# Mutations in a minibinder against a Tsukamurella thioesterase domain-containing protein

Target sequence: MTFQELVDYNASLPFNRWAGIEVLSADREEVVLRLERRDDLCQNVGGLHAALIAGVLENACGYALAMHPGAGGLVTQMDTQFLRPAQGEAFLAVGRVIKPGSKQSFSEADFFVEVDGARGPRFATARALIVPS

Starting minibinder, 73 residues: SSEAIEKLRRMLRQILKQAREDLSVRFLRYDIKKAAREVEESGDPEARRVYEEFERELRRLMREFEAAARAAQ

Structure prediction before any mutation:
């Protein structure tokens, strides 16, 4: 999958359009997603909702594998660590393939607060098992 | 403009700060490429000078990380 194909695929997803999940960069080494804060994306304490955090991390994991030729599949297992409140005006998620495989693949992703146009503190991380569909 | 240069300086300082915290630049590839692209697209000689100063600082940090890694082995 090319970068533009991933951008178009992501933009086709109703949840991703609603949330404003943006693909900034994608190649075989990593995928970078961006999300801007909105109040309706947050929990009562003003940080991003945990379900949204997990959803974006899952996208970053799956999208990372999709950049590999002939690769792709369904995330069948994901563990997520919520390290600190996701407070800020914008956020960057970075996904990578840990190990590609014909029967199962492993990806990881990290989620950061954006500070001055660059990644700042990491507030969540995930690791995903991806199986061909 | 002066405002654009100040924004660039803040971004580059954040990259250096994160590199120090990580003891690595491995995970900052996107951030560094983004800064380089913005400098190139600006065509501003001052932005280029600011970026070159950043590159020198980054190289100094990488040497420090390598030295620290050797000392820990």
């Amino acid at each position: 999958m090319t970068f533009q194909e991933l951008v178009d695929y992501n933009a086709s997803l109703p949840f991703n359009r609603w949330a404003g999940i943006e693909v900034l960069s994608a190649d075989r080494e990593e995928v970078v997603l961006r999300l801007e804060r909105r109040d309706d994306l947050c929990q009562n304490v003003g940080g991003l909702h945990a379900a949204l955090i997990a959803g974006v991390l899952e996208n970053a994991c799956g999208y990372a594998l999709a950049m590999h030729p002939g690769a792709g599949g369904l995330v069948t297992q994901m563990d997520t660590q919520f390290l600190r409140p996701a407070q800020g005006e914008a956020f960057l998620a970075v996904g990578r393939v840990i190990k590609p495989g014909s029967k199962q693949s492993f990806s990881e992703a990290d989620f950061f607060v954006e500070v001055d146009g660059a990644r700042g503190p990491r507030f969540a991380t995930a690791r995903a098992l991806i199986v061909p569909s | 403009s002066s405002e654009a240069i100040e924004k660039l300086r803040r971004m580059l300082r954040q990259i250096l700060k994160q590199a120090r915290e990580d003891l690595s630049v491995r995970f900052l590839r996107y951030d560094i490429k983004k800064a380089a692209r913005e400098v190139e697209e600006s065509g501003d000689p001052e932005a280029r000078r600011v970026y070159e100063e950043f590159e020198r600082e980054l190289r100094r940090l990488m040497r420090e990380f390598e030295a620290a890694a050797r000392a820990a082995q």

The site on this thioesterase domain-containing protein has two parts, both mostly strand. One combines target L24, S25 and V32 with the acidic D27, E29 and E30; the other runs from target V115 to P121. Binder helix 1 lies against the latter, while helix 2 reaches both. All structures and binding outcomes are predictions, with no experiment behind them.

Each candidate is made from the baseline, the best design so far, and compared with it. Residues belong to the binder unless marked as the target's.

## Q18M

Q18, in helix 1, only grazes target R119, G120 and P121. Methionine here is predicted to boost binding and enters the baseline. M18 settles against target G120, probably because a flexible nonpolar side chain suits the backbone that glycine leaves exposed.

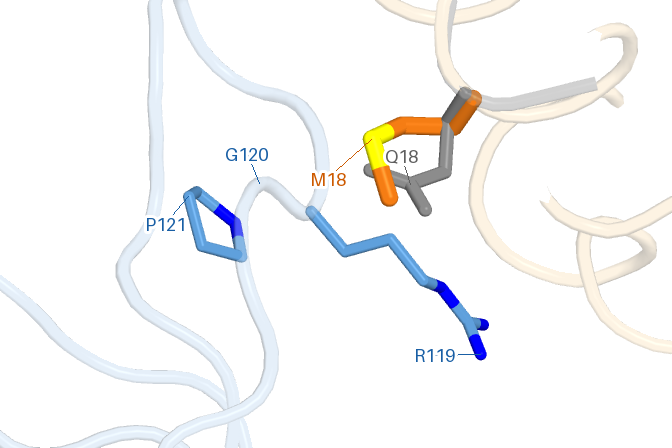
Q18M beside target R119, G120 and P121, with the old side chain gray, the new one orange and target residues blue. These views use one predicted model apiece and draw its polar contacts as dashes; a bond that most other predictions lack is treated as absent in the text.

## R26P + F27L + R29A

In the loop before helix 2, R26 brushes target R96, while F27 rests on it and hydrogen-bonds through its backbone to target R119. R29, in helix 2, pairs with target D27 and contacts target E29. Predicted binding is greatly reduced, and the baseline stands. P26 and A29 make no lasting contact, and L27 touches target R119 without the hydrogen bond. Losing the salt bridge plausibly contributes, though no mutation is isolated.

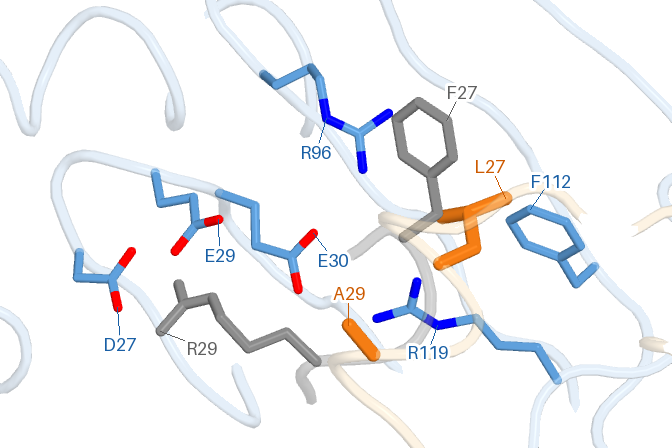
F27L and R29A near target D27, E29, R96 and R119.

## L28G

Loop residue L28 leans on target R119. Glycine is expected to reduce affinity sharply and is not kept. The model cannot place the binder reliably, suggesting that this baseline tolerates the lost contact or added flexibility poorly.

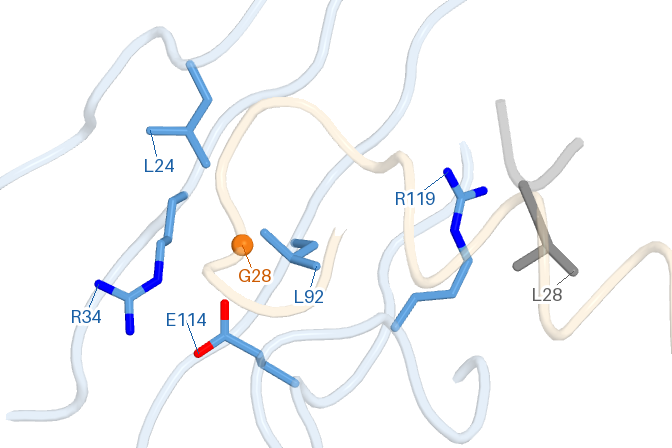
L28G overlaid on the earlier pose, near target L92 and R119.

## E21A + D31E

E21, in helix 1, has no stable target partner. D31, in helix 2, holds target R119 by a salt bridge and a hydrogen bond to its backbone. The candidate ranks far worse and is dropped. No dependable binding mode emerges, and either mutation could be responsible.

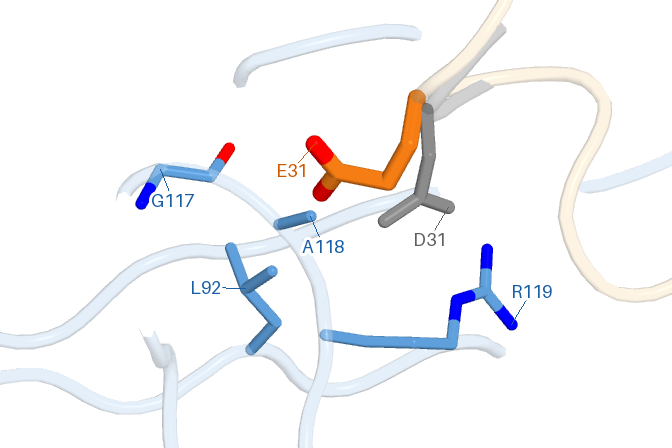
D31E overlaid on the earlier pose, near target A118 and R119.

## I15R + F27L + R29Y

I15, in helix 1, contacts target A118; F27 engages target R96 and R119; and R29 meets target D27 and E29. Together the mutations are predicted to diminish binding severely, so none is retained. The binder's placement becomes uncertain. Adding charge at a nonpolar contact and removing it beside the acidic patch may both be costly.

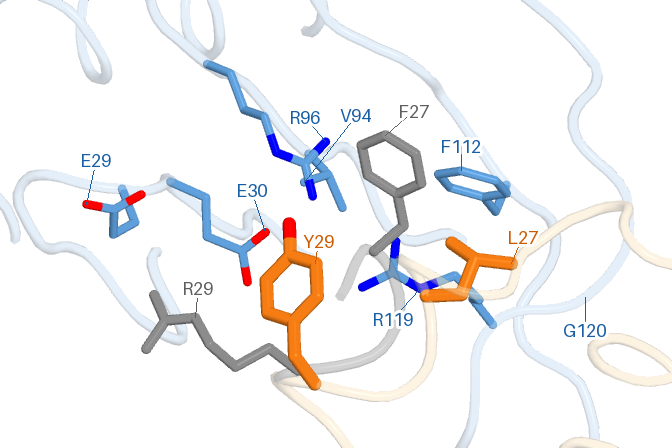
R29Y and F27L overlaid on the earlier pose, near target E29, R96 and R119.

## F27G + L28G

These mutations remove the loop side chains lying against target R96 and R119. Predicted binding falls steeply, leaving the baseline unchanged. The complex cannot be modelled confidently, as with L28G alone, so the result says little about F27G.

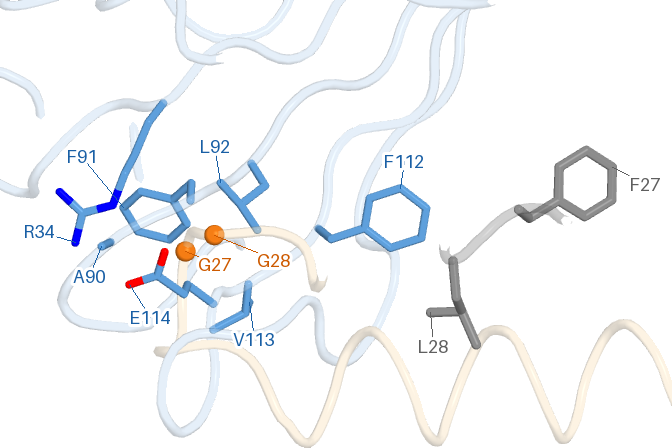
F27G and L28G overlaid on the earlier pose, near target L92, F112 and E114.

## F27G + D31E

The F27 ring sits against target R96, and D31 pairs with target R119. This combination is expected to enhance affinity and becomes the baseline. G27 keeps the backbone hydrogen bond to target R119, while E31 preserves aspartate's interactions and also reaches target A118. M11 gains contact with target D116 as I15 loosens from target A118. Glutamate's longer reach may help, but its effect cannot be separated from that of F27G. Its earlier failure points to E21A or to a dependence on the loop.

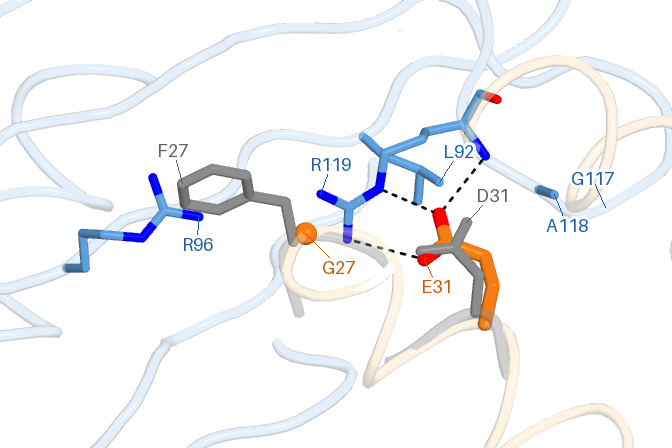
D31E and F27G with target R96, A118 and R119.

## M18F + R29Q

M18 covers target G120, and R29 now forms salt bridges with target D27 and E29. The pair ranks far worse and is discarded. No reliable pose results. Glutamine cannot supply arginine's charge, although the rigid ring at position 18 could also interfere.

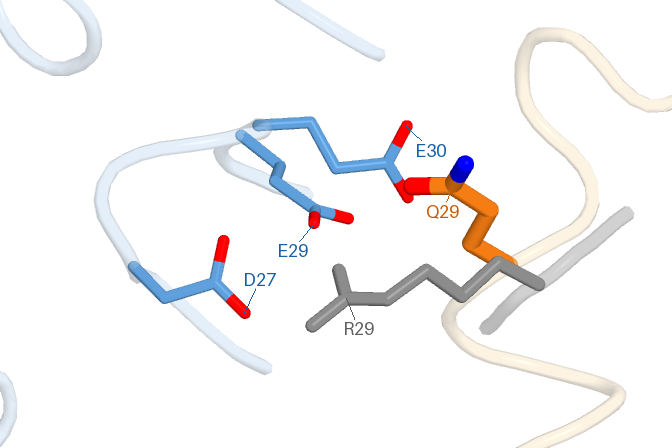
R29Q beside target D27, E29 and E30.

## L23G + E38I

Neither loop residue L23 nor E38, in helix 2, consistently touches the target. Predicted binding is improved, and both mutations carry forward. The new residues also lack lasting target contacts, so the interface does not explain the gain.

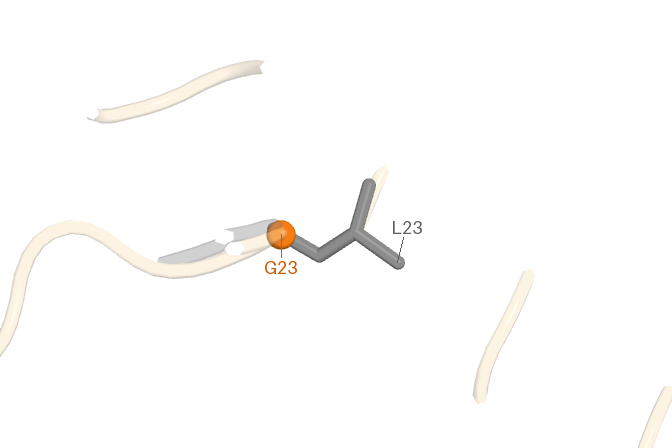
L23G, with no target residue close enough to draw.

## I15E

I15 now makes only glancing contact with target A118. Glutamate is predicted to diminish binding greatly, and isoleucine stays. E15 does meet target A118, but the loop contacts change: R26 pairs with target E108 and D110 and takes over G27's hydrogen bond to target R119, which L28 leaves. A charge at position 15 may disturb the fit more than the new salt bridges repay.

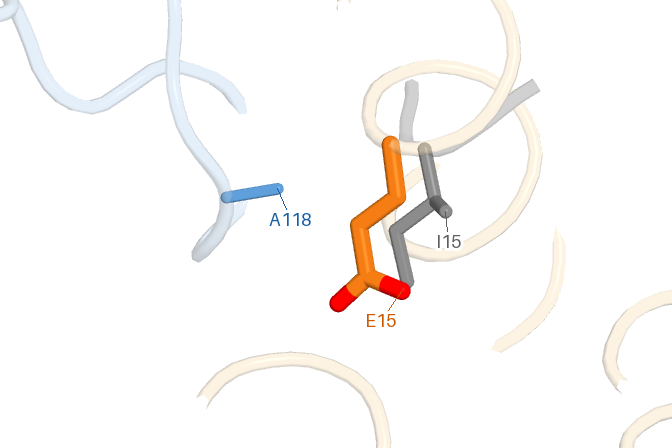
I15E beside target A118.

## L28G + V50A + M62R

L28 still rests on target R119, whereas V50 and M62, in helix 3, have no regular target partners. The candidate ranks better and is the new baseline. G28 only skims target R119, and G27 loses its hydrogen bond. Helix 2, however, engages more fully: R29 contacts target E30, the Y30 backbone hydrogen-bonds to it, and K33 pairs with target D27.

A50 and R62 remain off the interface. Since L28G alone was damaging earlier, its acceptance presumably depends on these companions or on mutations adopted in between.

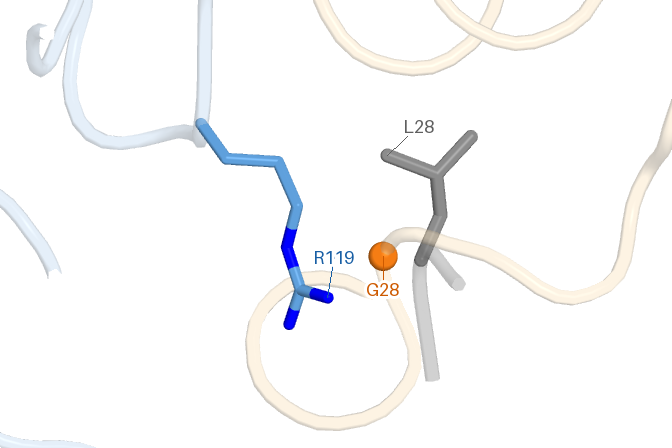
L28G beside target R119.

## Y30L

In helix 2, Y30 lies across target L24, S25 and V32, with its backbone bonded to target E30. Leucine is expected to reduce affinity substantially and is rejected. The binder no longer docks convincingly, suggesting that a smaller, branched side chain cannot replace the broad ring on this surface.

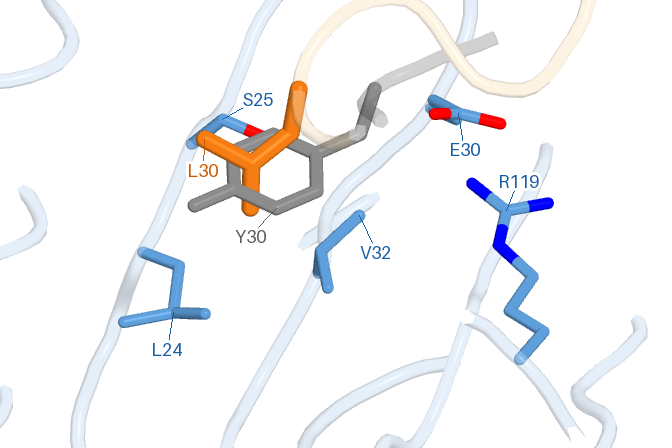
Y30L with target L24, S25, E30 and V32.

## Q14R + E31S

Q14, in helix 1, nestles against target V115 and A118. Both it and E31 hydrogen-bond to the backbone of target R119, whose charge E31 also balances. Predicted binding is reduced, so the baseline holds. R14 trades its hydrogen bond for a salt bridge with target D116. S31 keeps its hydrogen bond, but the ion pair with target R119 passes to D22, and Y30 loses its backbone bond. The replacement interactions apparently compensate only in part.

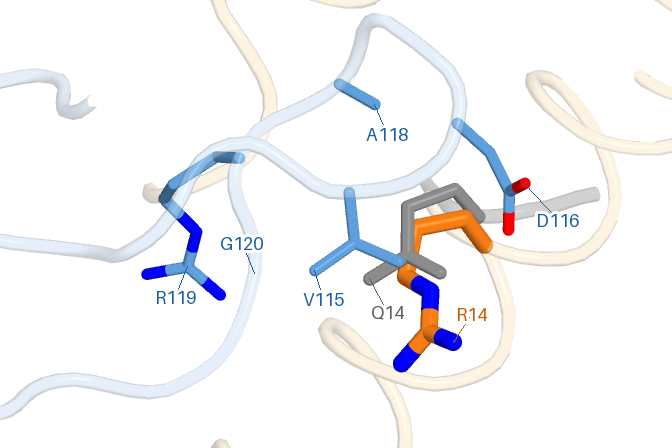
Q14R with target V115, D116, A118 and R119.

## Q14Y

Here Q14, the partner of target V115, A118 and R119, changes alone. Tyrosine ranks far worse and is not adopted. Y14 gives up all those contacts for target G120, perhaps because the ring cannot fit where the slimmer amide reaches the target backbone.

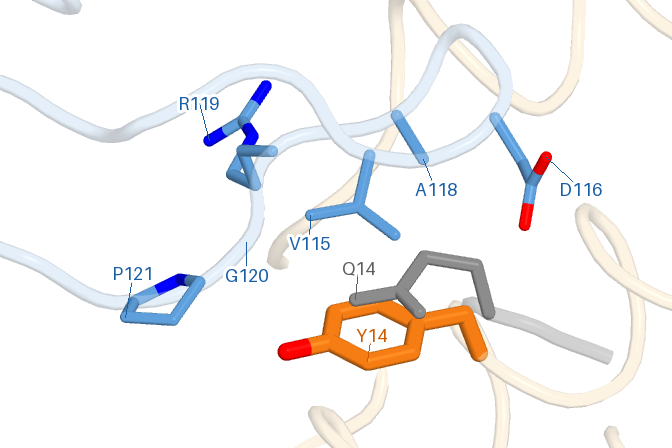
Q14Y along target V115 to P121.

## R10K + Y30F + E31D

R10, in helix 1, pairs with target D116; Y30 covers target L24, S25 and V32; and E31 pairs with target R119. These conservative mutations are predicted to diminish binding markedly and are set aside. F30 retains tyrosine's contacts, but K10 and D31 lack the salt bridges, and R26 approaches the like-charged target R96. Poorer electrostatics is a plausible cause, though the missing hydroxyl may matter too.

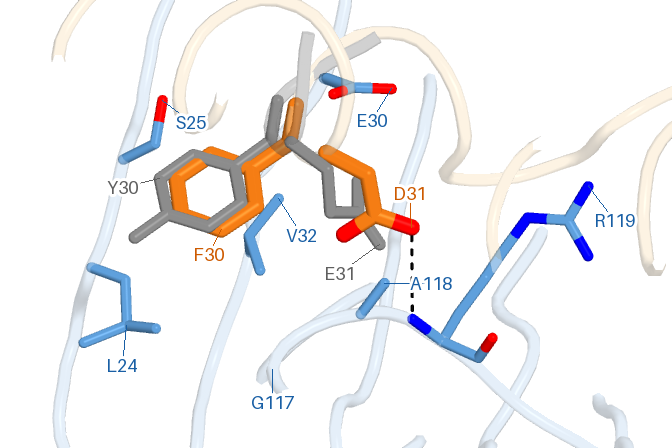
Y30F and E31D with target L24, V32, A118 and R119.

## R10K

R10, salt-bridged to target D116, now becomes lysine on its own. Predicted binding is essentially unchanged, and the baseline keeps arginine. K10 touches target D116 without the ion pair, and R29 loses its bridge to target E29. Both bridges seem dispensable, which implicates Y30F, E31D or the combination in the preceding loss.

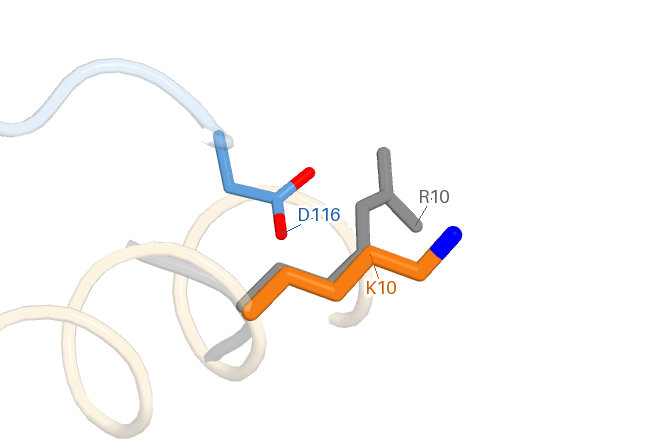
R10K beside target D116.

## I15M + G28A + R29I

I15 and G28 lightly touch target A118 and R119, respectively, while R29 forms salt bridges with target D27, E29 and E30. A large reduction in affinity is expected, and the baseline remains. M15 and A28 stay marginal, and G27 regains its hydrogen bond. I29 still contacts target E29 and E30 but cannot balance their charge, the likeliest explanation, although it is not tested alone.

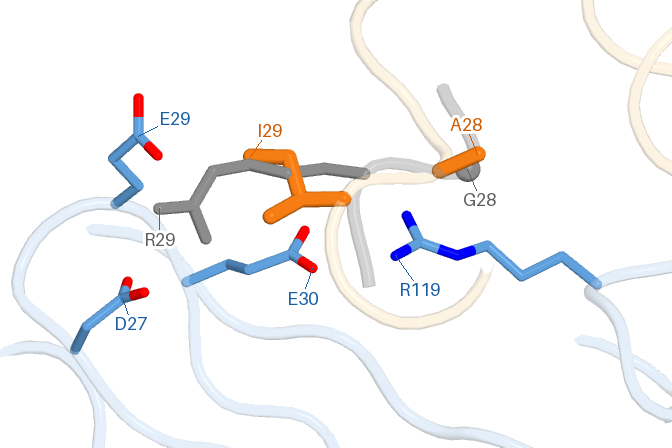
R29I and G28A with target D27, E29, E30 and R119.

## R10N + E31R

R10 and E31 pair with target D116 and R119, respectively. This candidate ranks far worse and is not carried forward. No trustworthy complex is predicted. Because the salt bridge at position 10 appears expendable, repulsion between R31 and target R119 is the stronger suspect.

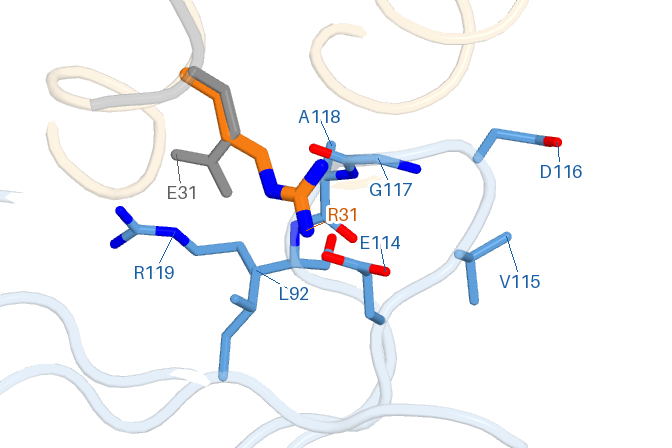
E31R overlaid on the earlier pose, near target G117, A118 and R119.

## Q18M + L23G + F27G + L28G + D31E + E38I + V50A + M62R

The best design is the baseline established by L28G + V50A + M62R. It ranks far better than the start and has a confidently predicted interface.

Final sequence: SSEAIEKLRRMLRQILKMAREDGSVRGGRYEIKKAARIVEESGDPEARRAYEEFERELRRLRREFEAAARAAQ

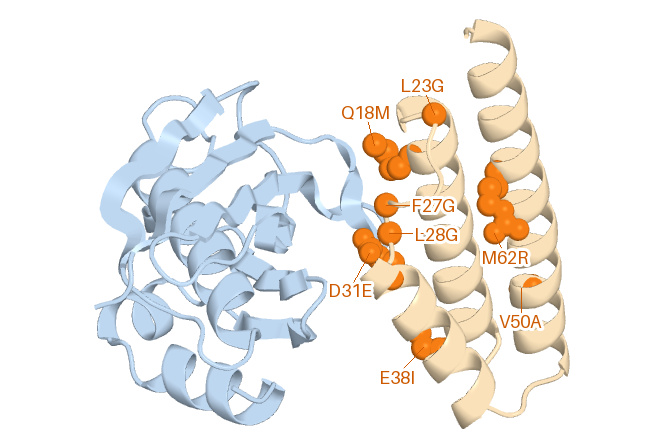
The final complex, with the target pale blue, the binder pale orange and mutated side chains as orange spheres.

The predictions favor an interface centered on three consecutive helix 2 residues: a positive R29 facing target D27, E29 and E30; an aromatic Y30 over target L24, S25 and V32; and an acidic E31 engaging both the backbone and charge of target R119. K33 adds a salt bridge to target D27. In helix 1, they favor the Q14 amide bonding to the target R119 backbone and a flexible, nonpolar M18 over target G120, while position 10 accepts arginine or lysine.

Candidates rank worse when they neutralize position 29, remove the ring at 30, neutralize or reverse the charge at 31, enlarge 14 or put charge at 15, although several of these changes occur only in combination. Glycines at 27 and 28 suit the final design but not every background, so such loop mutations are best judged together with the rest of the sequence.